A surface that mixes charged side chains with small or nonpolar ones poses a double problem: a binder must cover the oily patches without stripping water from charges it cannot partner. The mostly helical site on this target, an EthD domain-containing protein from Sphingomonadaceae, is such a surface, and the binder is a nanobody. Nothing here rests on binding measurements; every structure and effect is predicted.

Target: MITIHYCLHRKPGMNREDFAAYWRGPHAELVKSLADTLRIVRYVQNHGALAEVAAQMQAMRNTAEPFDGVAAITFDTPEDLVRGNTDPAAAQAQARLAQDEAQFIDIARSSIVFTTPLTVIG

Starting nanobody: EVQLVESGGGVVQPGGSLRLSCAASGFTLDRYYQYWYRQAAGIERELIASILRSGKTIYVDSVKGRFTISRDNSENTMYLQMNSLRAEDTGLYYCAAFSSSADDDDPNPPEMYWGQGTLVTVSS

Numbering runs sequentially along each chain, not by an antibody scheme. All mutations are in the binder, and each design is compared with its parent, the best design so far.

## Design 1: Positions 33, 53 and 98

Binder Y33 hydrogen-bonds to target E17 and D18 and touches A21. Binder R53 forms a salt bridge with E17, while F98 covers target A21, R24 and G25. What do Y33→H, R53→V and F98→L do together?

Result: Computed binding goes down sharply. No reliable bound arrangement emerges, so contacts cannot tell us which mutation is responsible.

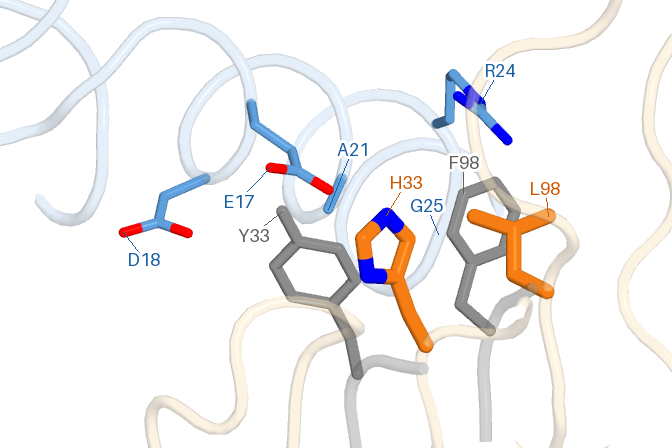
Y33→H and F98→L near target E17, D18, A21, R24 and G25, with old side chains gray, new ones orange and target residues blue. These views use one predicted model apiece and draw its polar contacts as dashes; the text follows the consensus of the predictions, so the two can differ.

## Design 2: Position 54

In CDR2, S54 hydrogen-bonds to target D18. How does S54→T fare?

Result: It is predicted to bind worse, and its placement is uncertain. Threonine keeps the hydroxyl, but its extra methyl may crowd the approach to D18.

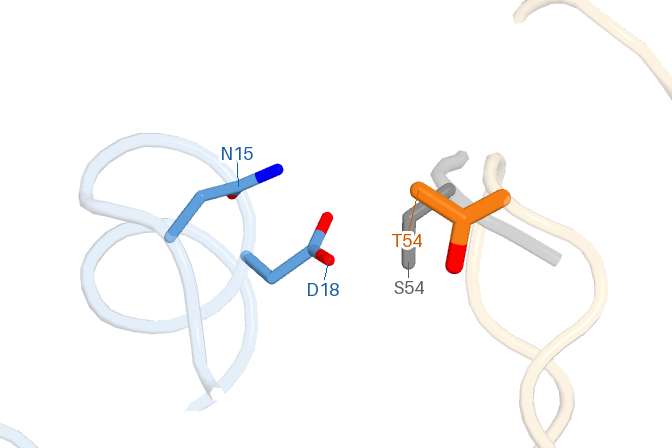
S54→T beside target N15 and D18.

## Design 3: Position 53

R53, also in CDR2, pairs with target E17. What follows from R53→K?

Result: The prediction hardly moves, and the parent stays. Lysine keeps the salt bridge, suggesting that either positive side chain serves.

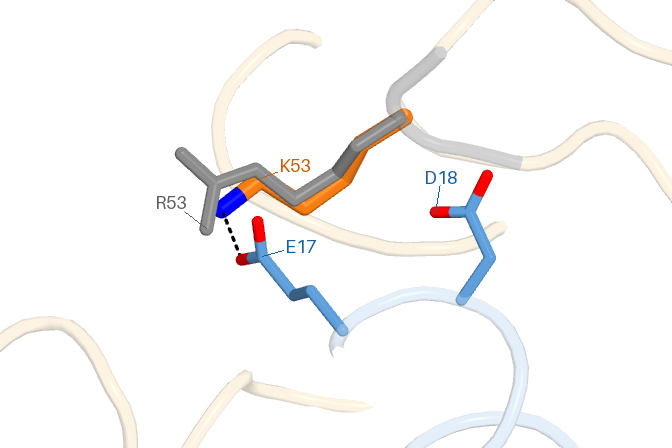
R53→K beside target E17 and D18.

## Design 4: Position 98

F98 in CDR3 rests against target A21, R24 and G25. What does F98→L do alone?

Result: This design comes out ahead in the prediction and becomes the parent. Leucine touches the same residues, and the backbone of binder S99 gains a hydrogen bond to R24, although binder Y33, L52 and S54 lose contacts with D18. The smaller side chain may let CDR3 settle closer to the helix.

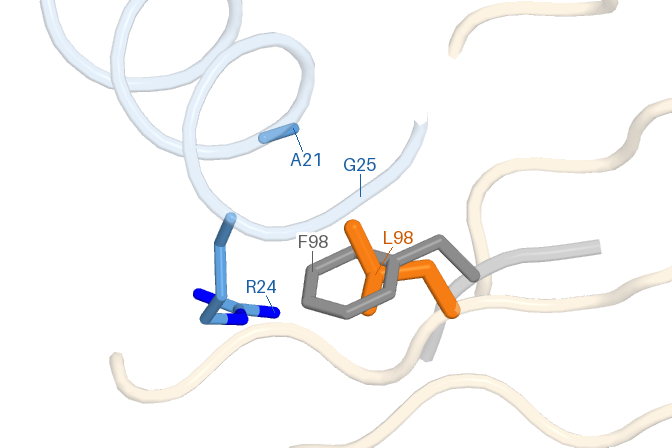
F98→L against target A21, R24 and G25.

## Design 5: Positions 33, 101 and 107

Y33 in CDR1 hydrogen-bonds to target E17 and D18. In CDR3, S101 hydrogen-bonds to target R24, and P107 has no lasting contact. What happens with Y33→H, S101→E and P107→L?

Result: The design is far less likely to bind, by the model, and finds no dependable placement. Y33→H is a suspect because it also appears in design 1, but neither design isolates it.

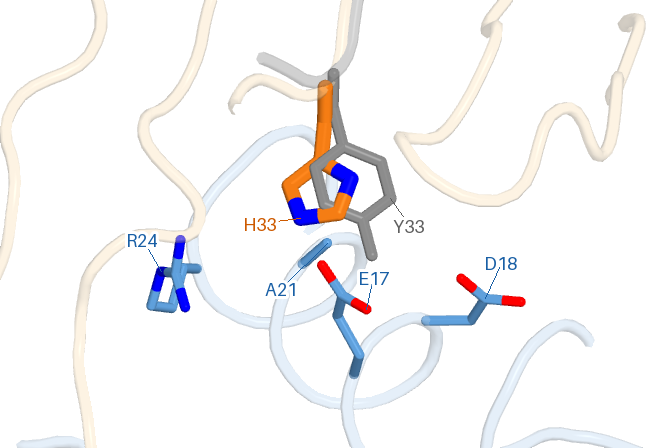
Y33→H near target E17, D18, A21 and R24.

## Design 6: Positions 52, 56 and 100

In CDR2, L52 grazes target D18 and K56 has no regular partner. Binder S100 brushes target E17 and R24. How do L52→F, K56→N and S100→A fare?

Result: Computed binding goes up, and all three carry forward. F52 lies across target D18, A21 and Y22, N56 hydrogen-bonds to D18, and A100 skims R24. Binder S54 regains its bond to D18, Y35 gains one to the A21 backbone, and Y33 trades its bond to D18 for one to E17. Broader packing and added hydrogen bonding probably share the credit.

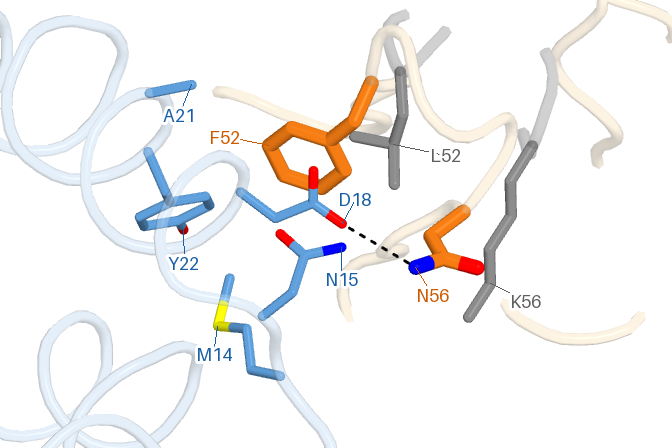
L52→F and K56→N near target M14, N15, D18, A21 and Y22.

## Design 7: Position 58

I58 in CDR2 leans on target Y22. What is the effect of I58→G?

Result: The mutation is predicted to weaken binding. Glycine loses the Y22 contact, and a new hydrogen bond from binder E44 to target S33 apparently cannot make up for that nonpolar packing.

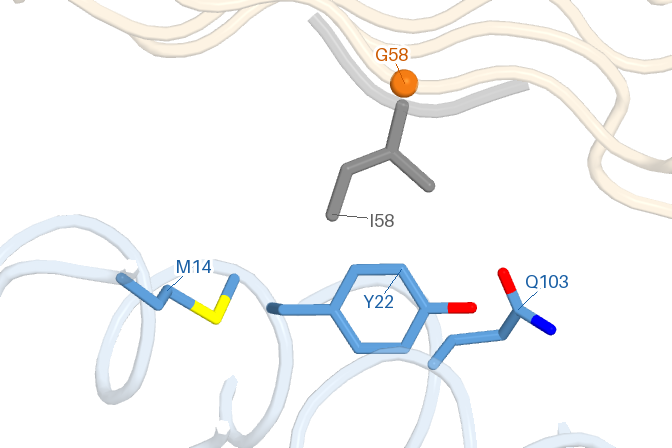
I58→G near target M14, Y22 and Q103.

## Design 8: Positions 104, 107 and 112

Within CDR3, M112 sits against target G25 and E29, while D104 and P107 make no consistent contact. What do D104→E, P107→L and M112→L bring?

Result: The design comes out behind in the prediction. L112 keeps methionine's partners, E104 just reaches target L50, and L107 remains free. These contacts do not explain the drop.

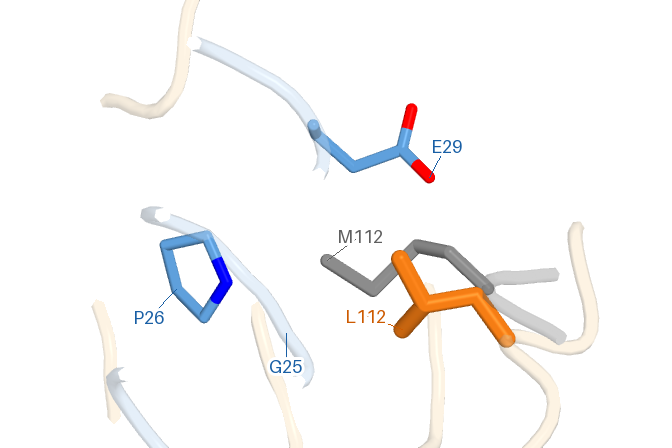
M112→L beside target G25, P26 and E29.

## Design 9: Position 100

Binder A100 lightly touches target R24. What happens when A100→S restores the starting residue?

Result: Computed binding is essentially unchanged, so the parent keeps alanine. Serine makes no persistent contact. The gain in design 6 therefore probably comes from one or both CDR2 mutations.

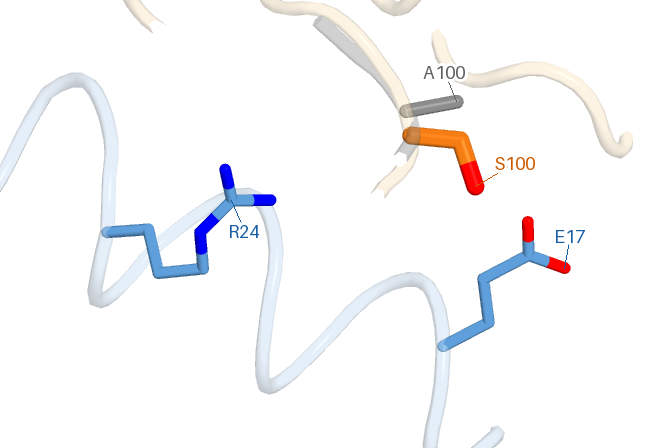
A100→S near target E17 and R24.

## Design 10: Positions 33, 110 and 112

Binder Y33 hydrogen-bonds to target E17 and lies against it and A21. In CDR3, P110 rests on target R24, and M112 on G25 and E29. How do Y33→A, P110→S and M112→L fare together?

Result: The design is predicted to bind far better and becomes the parent. A33 only grazes A21, S110 only grazes R24, and L112 keeps the same partners. Thinner contacts offer no clear explanation, and no mutation can be credited alone. Tyrosine at 33 is evidently dispensable in this setting.

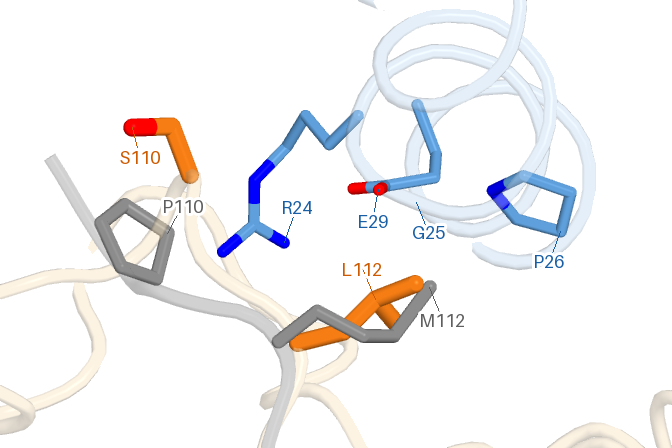
M112→L and P110→S near target R24, G25, P26 and E29.

## Design 11: Positions 52, 59 and 112

Binder F52 now covers target M14, D18, A21 and Y22. Binder Y59 brushes target Q103, and L112 meets G25 and E29. What comes of F52→K, Y59→H and L112→Y?

Result: Predicted binding falls steeply, with no trustworthy complex. Putting a charge on a largely nonpolar patch is a plausible cause, though the other mutations may contribute.

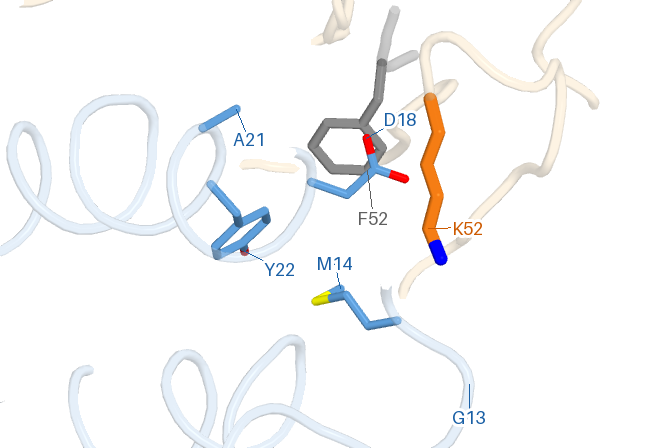
F52→K near target G13, M14, D18, A21 and Y22.

## Design 12: Positions 35, 53 and 98

Y35 in CDR1 hydrogen-bonds to the target's A21 backbone and rests on P26. Binder R53 pairs with target E17, and L98 contacts A21 and R24. What do Y35→V, R53→Y and L98→E do?

Result: They are predicted to weaken binding greatly, leaving the nanobody's position unresolved. Valine lacks the hydroxyl, tyrosine cannot form the salt bridge, and glutamate brings charge to a packing position. Any of these could matter.

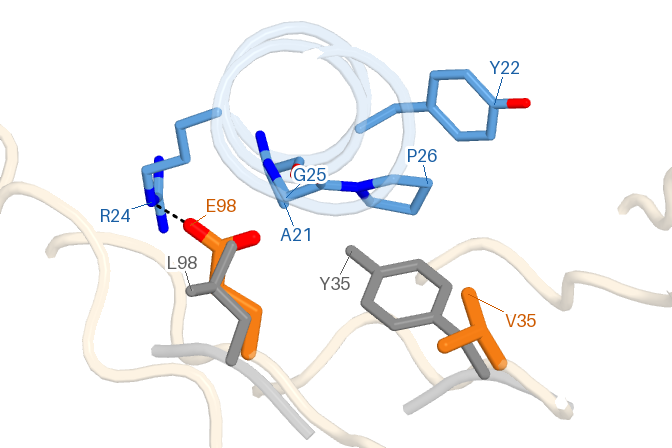
L98→E and Y35→V near target A21, Y22, R24, G25 and P26.

## Design 13: Positions 35, 54 and 98

Binder Y35 engages target A21 and P26, S54 hydrogen-bonds to target D18, and L98 meets target A21 and R24. What about Y35→R, S54→N and L98→F?

Result: This design lands far behind in the prediction, without a convincing bound structure. L98→F undoes an earlier gain and probably contributes, but the three effects cannot be separated.

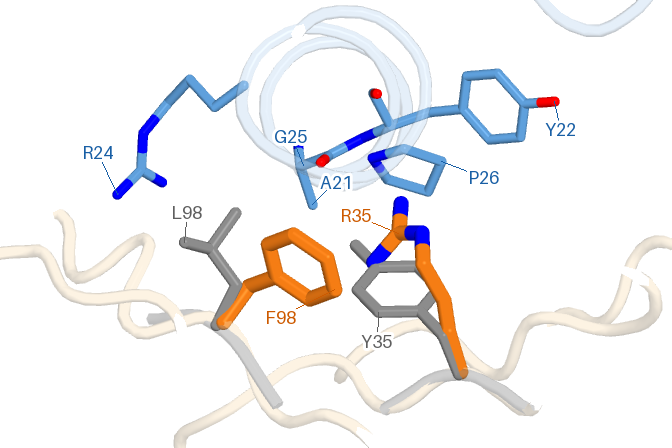
Y35→R and L98→F, laid onto the parent's pose, near target A21, Y22, R24, G25 and P26.

## Design 14: Position 102

A102 in CDR3 makes glancing contact with target R24. How does A102→V fare?

Result: Computed binding holds about level, and the parent is retained. Valine also just skims R24, so its added bulk probably buries little surface.

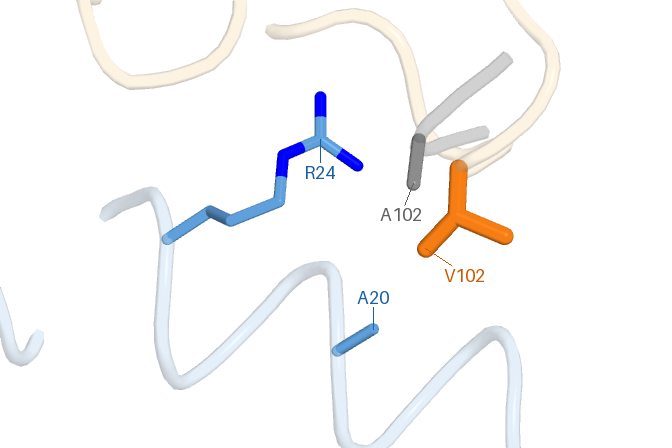
A102→V beside target A20 and R24.

## Design 15: Position 52

Binder F52 spans target M14, A21, Y22 and the acidic D18. What does F52→R do?

Result: By the model, the design is much less likely to bind, and no settled arrangement appears. Arginine could in principle pair with D18, but this outcome, like design 11, suggests that the patch suits a nonpolar ring better than a positive charge.

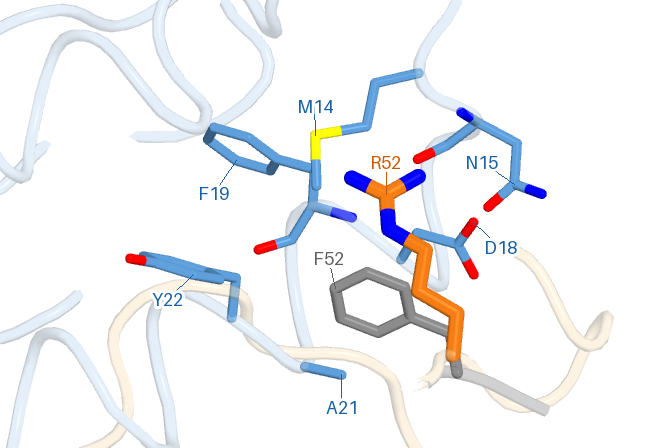
F52→R, laid onto the parent's pose, near target M14, N15, D18, F19, A21 and Y22.

## What the predictions favor

Design 10 is the best overall and is predicted to bind far better than the start, with a confidently modelled interface. It carries Y33→A, L52→F, K56→N, F98→L, S100→A, P110→S and M112→L.

Final nanobody: EVQLVESGGGVVQPGGSLRLSCAASGFTLDRYAQYWYRQAAGIERELIASIFRSGNTIYVDSVKGRFTISRDNSENTMYLQMNSLRAEDTGLYYCAALSASADDDDPNPSELYWGQGTLVTVSS

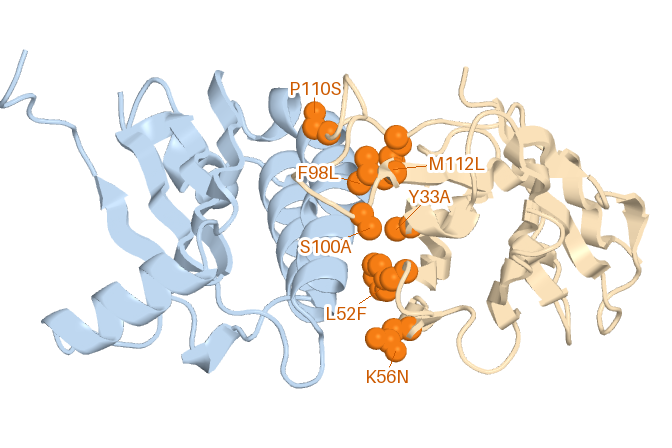
The final complex, with the target pale blue, the binder pale orange and side chains that differ from the start as orange spheres.

The predictions favor nonpolar cover around target A21 and Y22: an aromatic ring at binder position 52, isoleucine at 58, and leucine rather than phenylalanine at 98. The target's acids take polar partners, with binder arginine or lysine at 53 for E17, and the small donors S54 and N56 for D18.

Other modelled contacts are not tested singly. Binder Y35 bonds to the target's A21 backbone and touches P26, framework L47 covers Y22 and P26, and the binder's P109 backbone bonds to R24. Binder L112 and W114 lie against target E29. Positions 100 and 102 tolerate the small swaps tried.

The predictions argue against positive charge at 52, threonine at 54 and glycine at 58. Histidine at 33 and replacements for Y35 also call for caution, though that evidence comes only from combined mutations.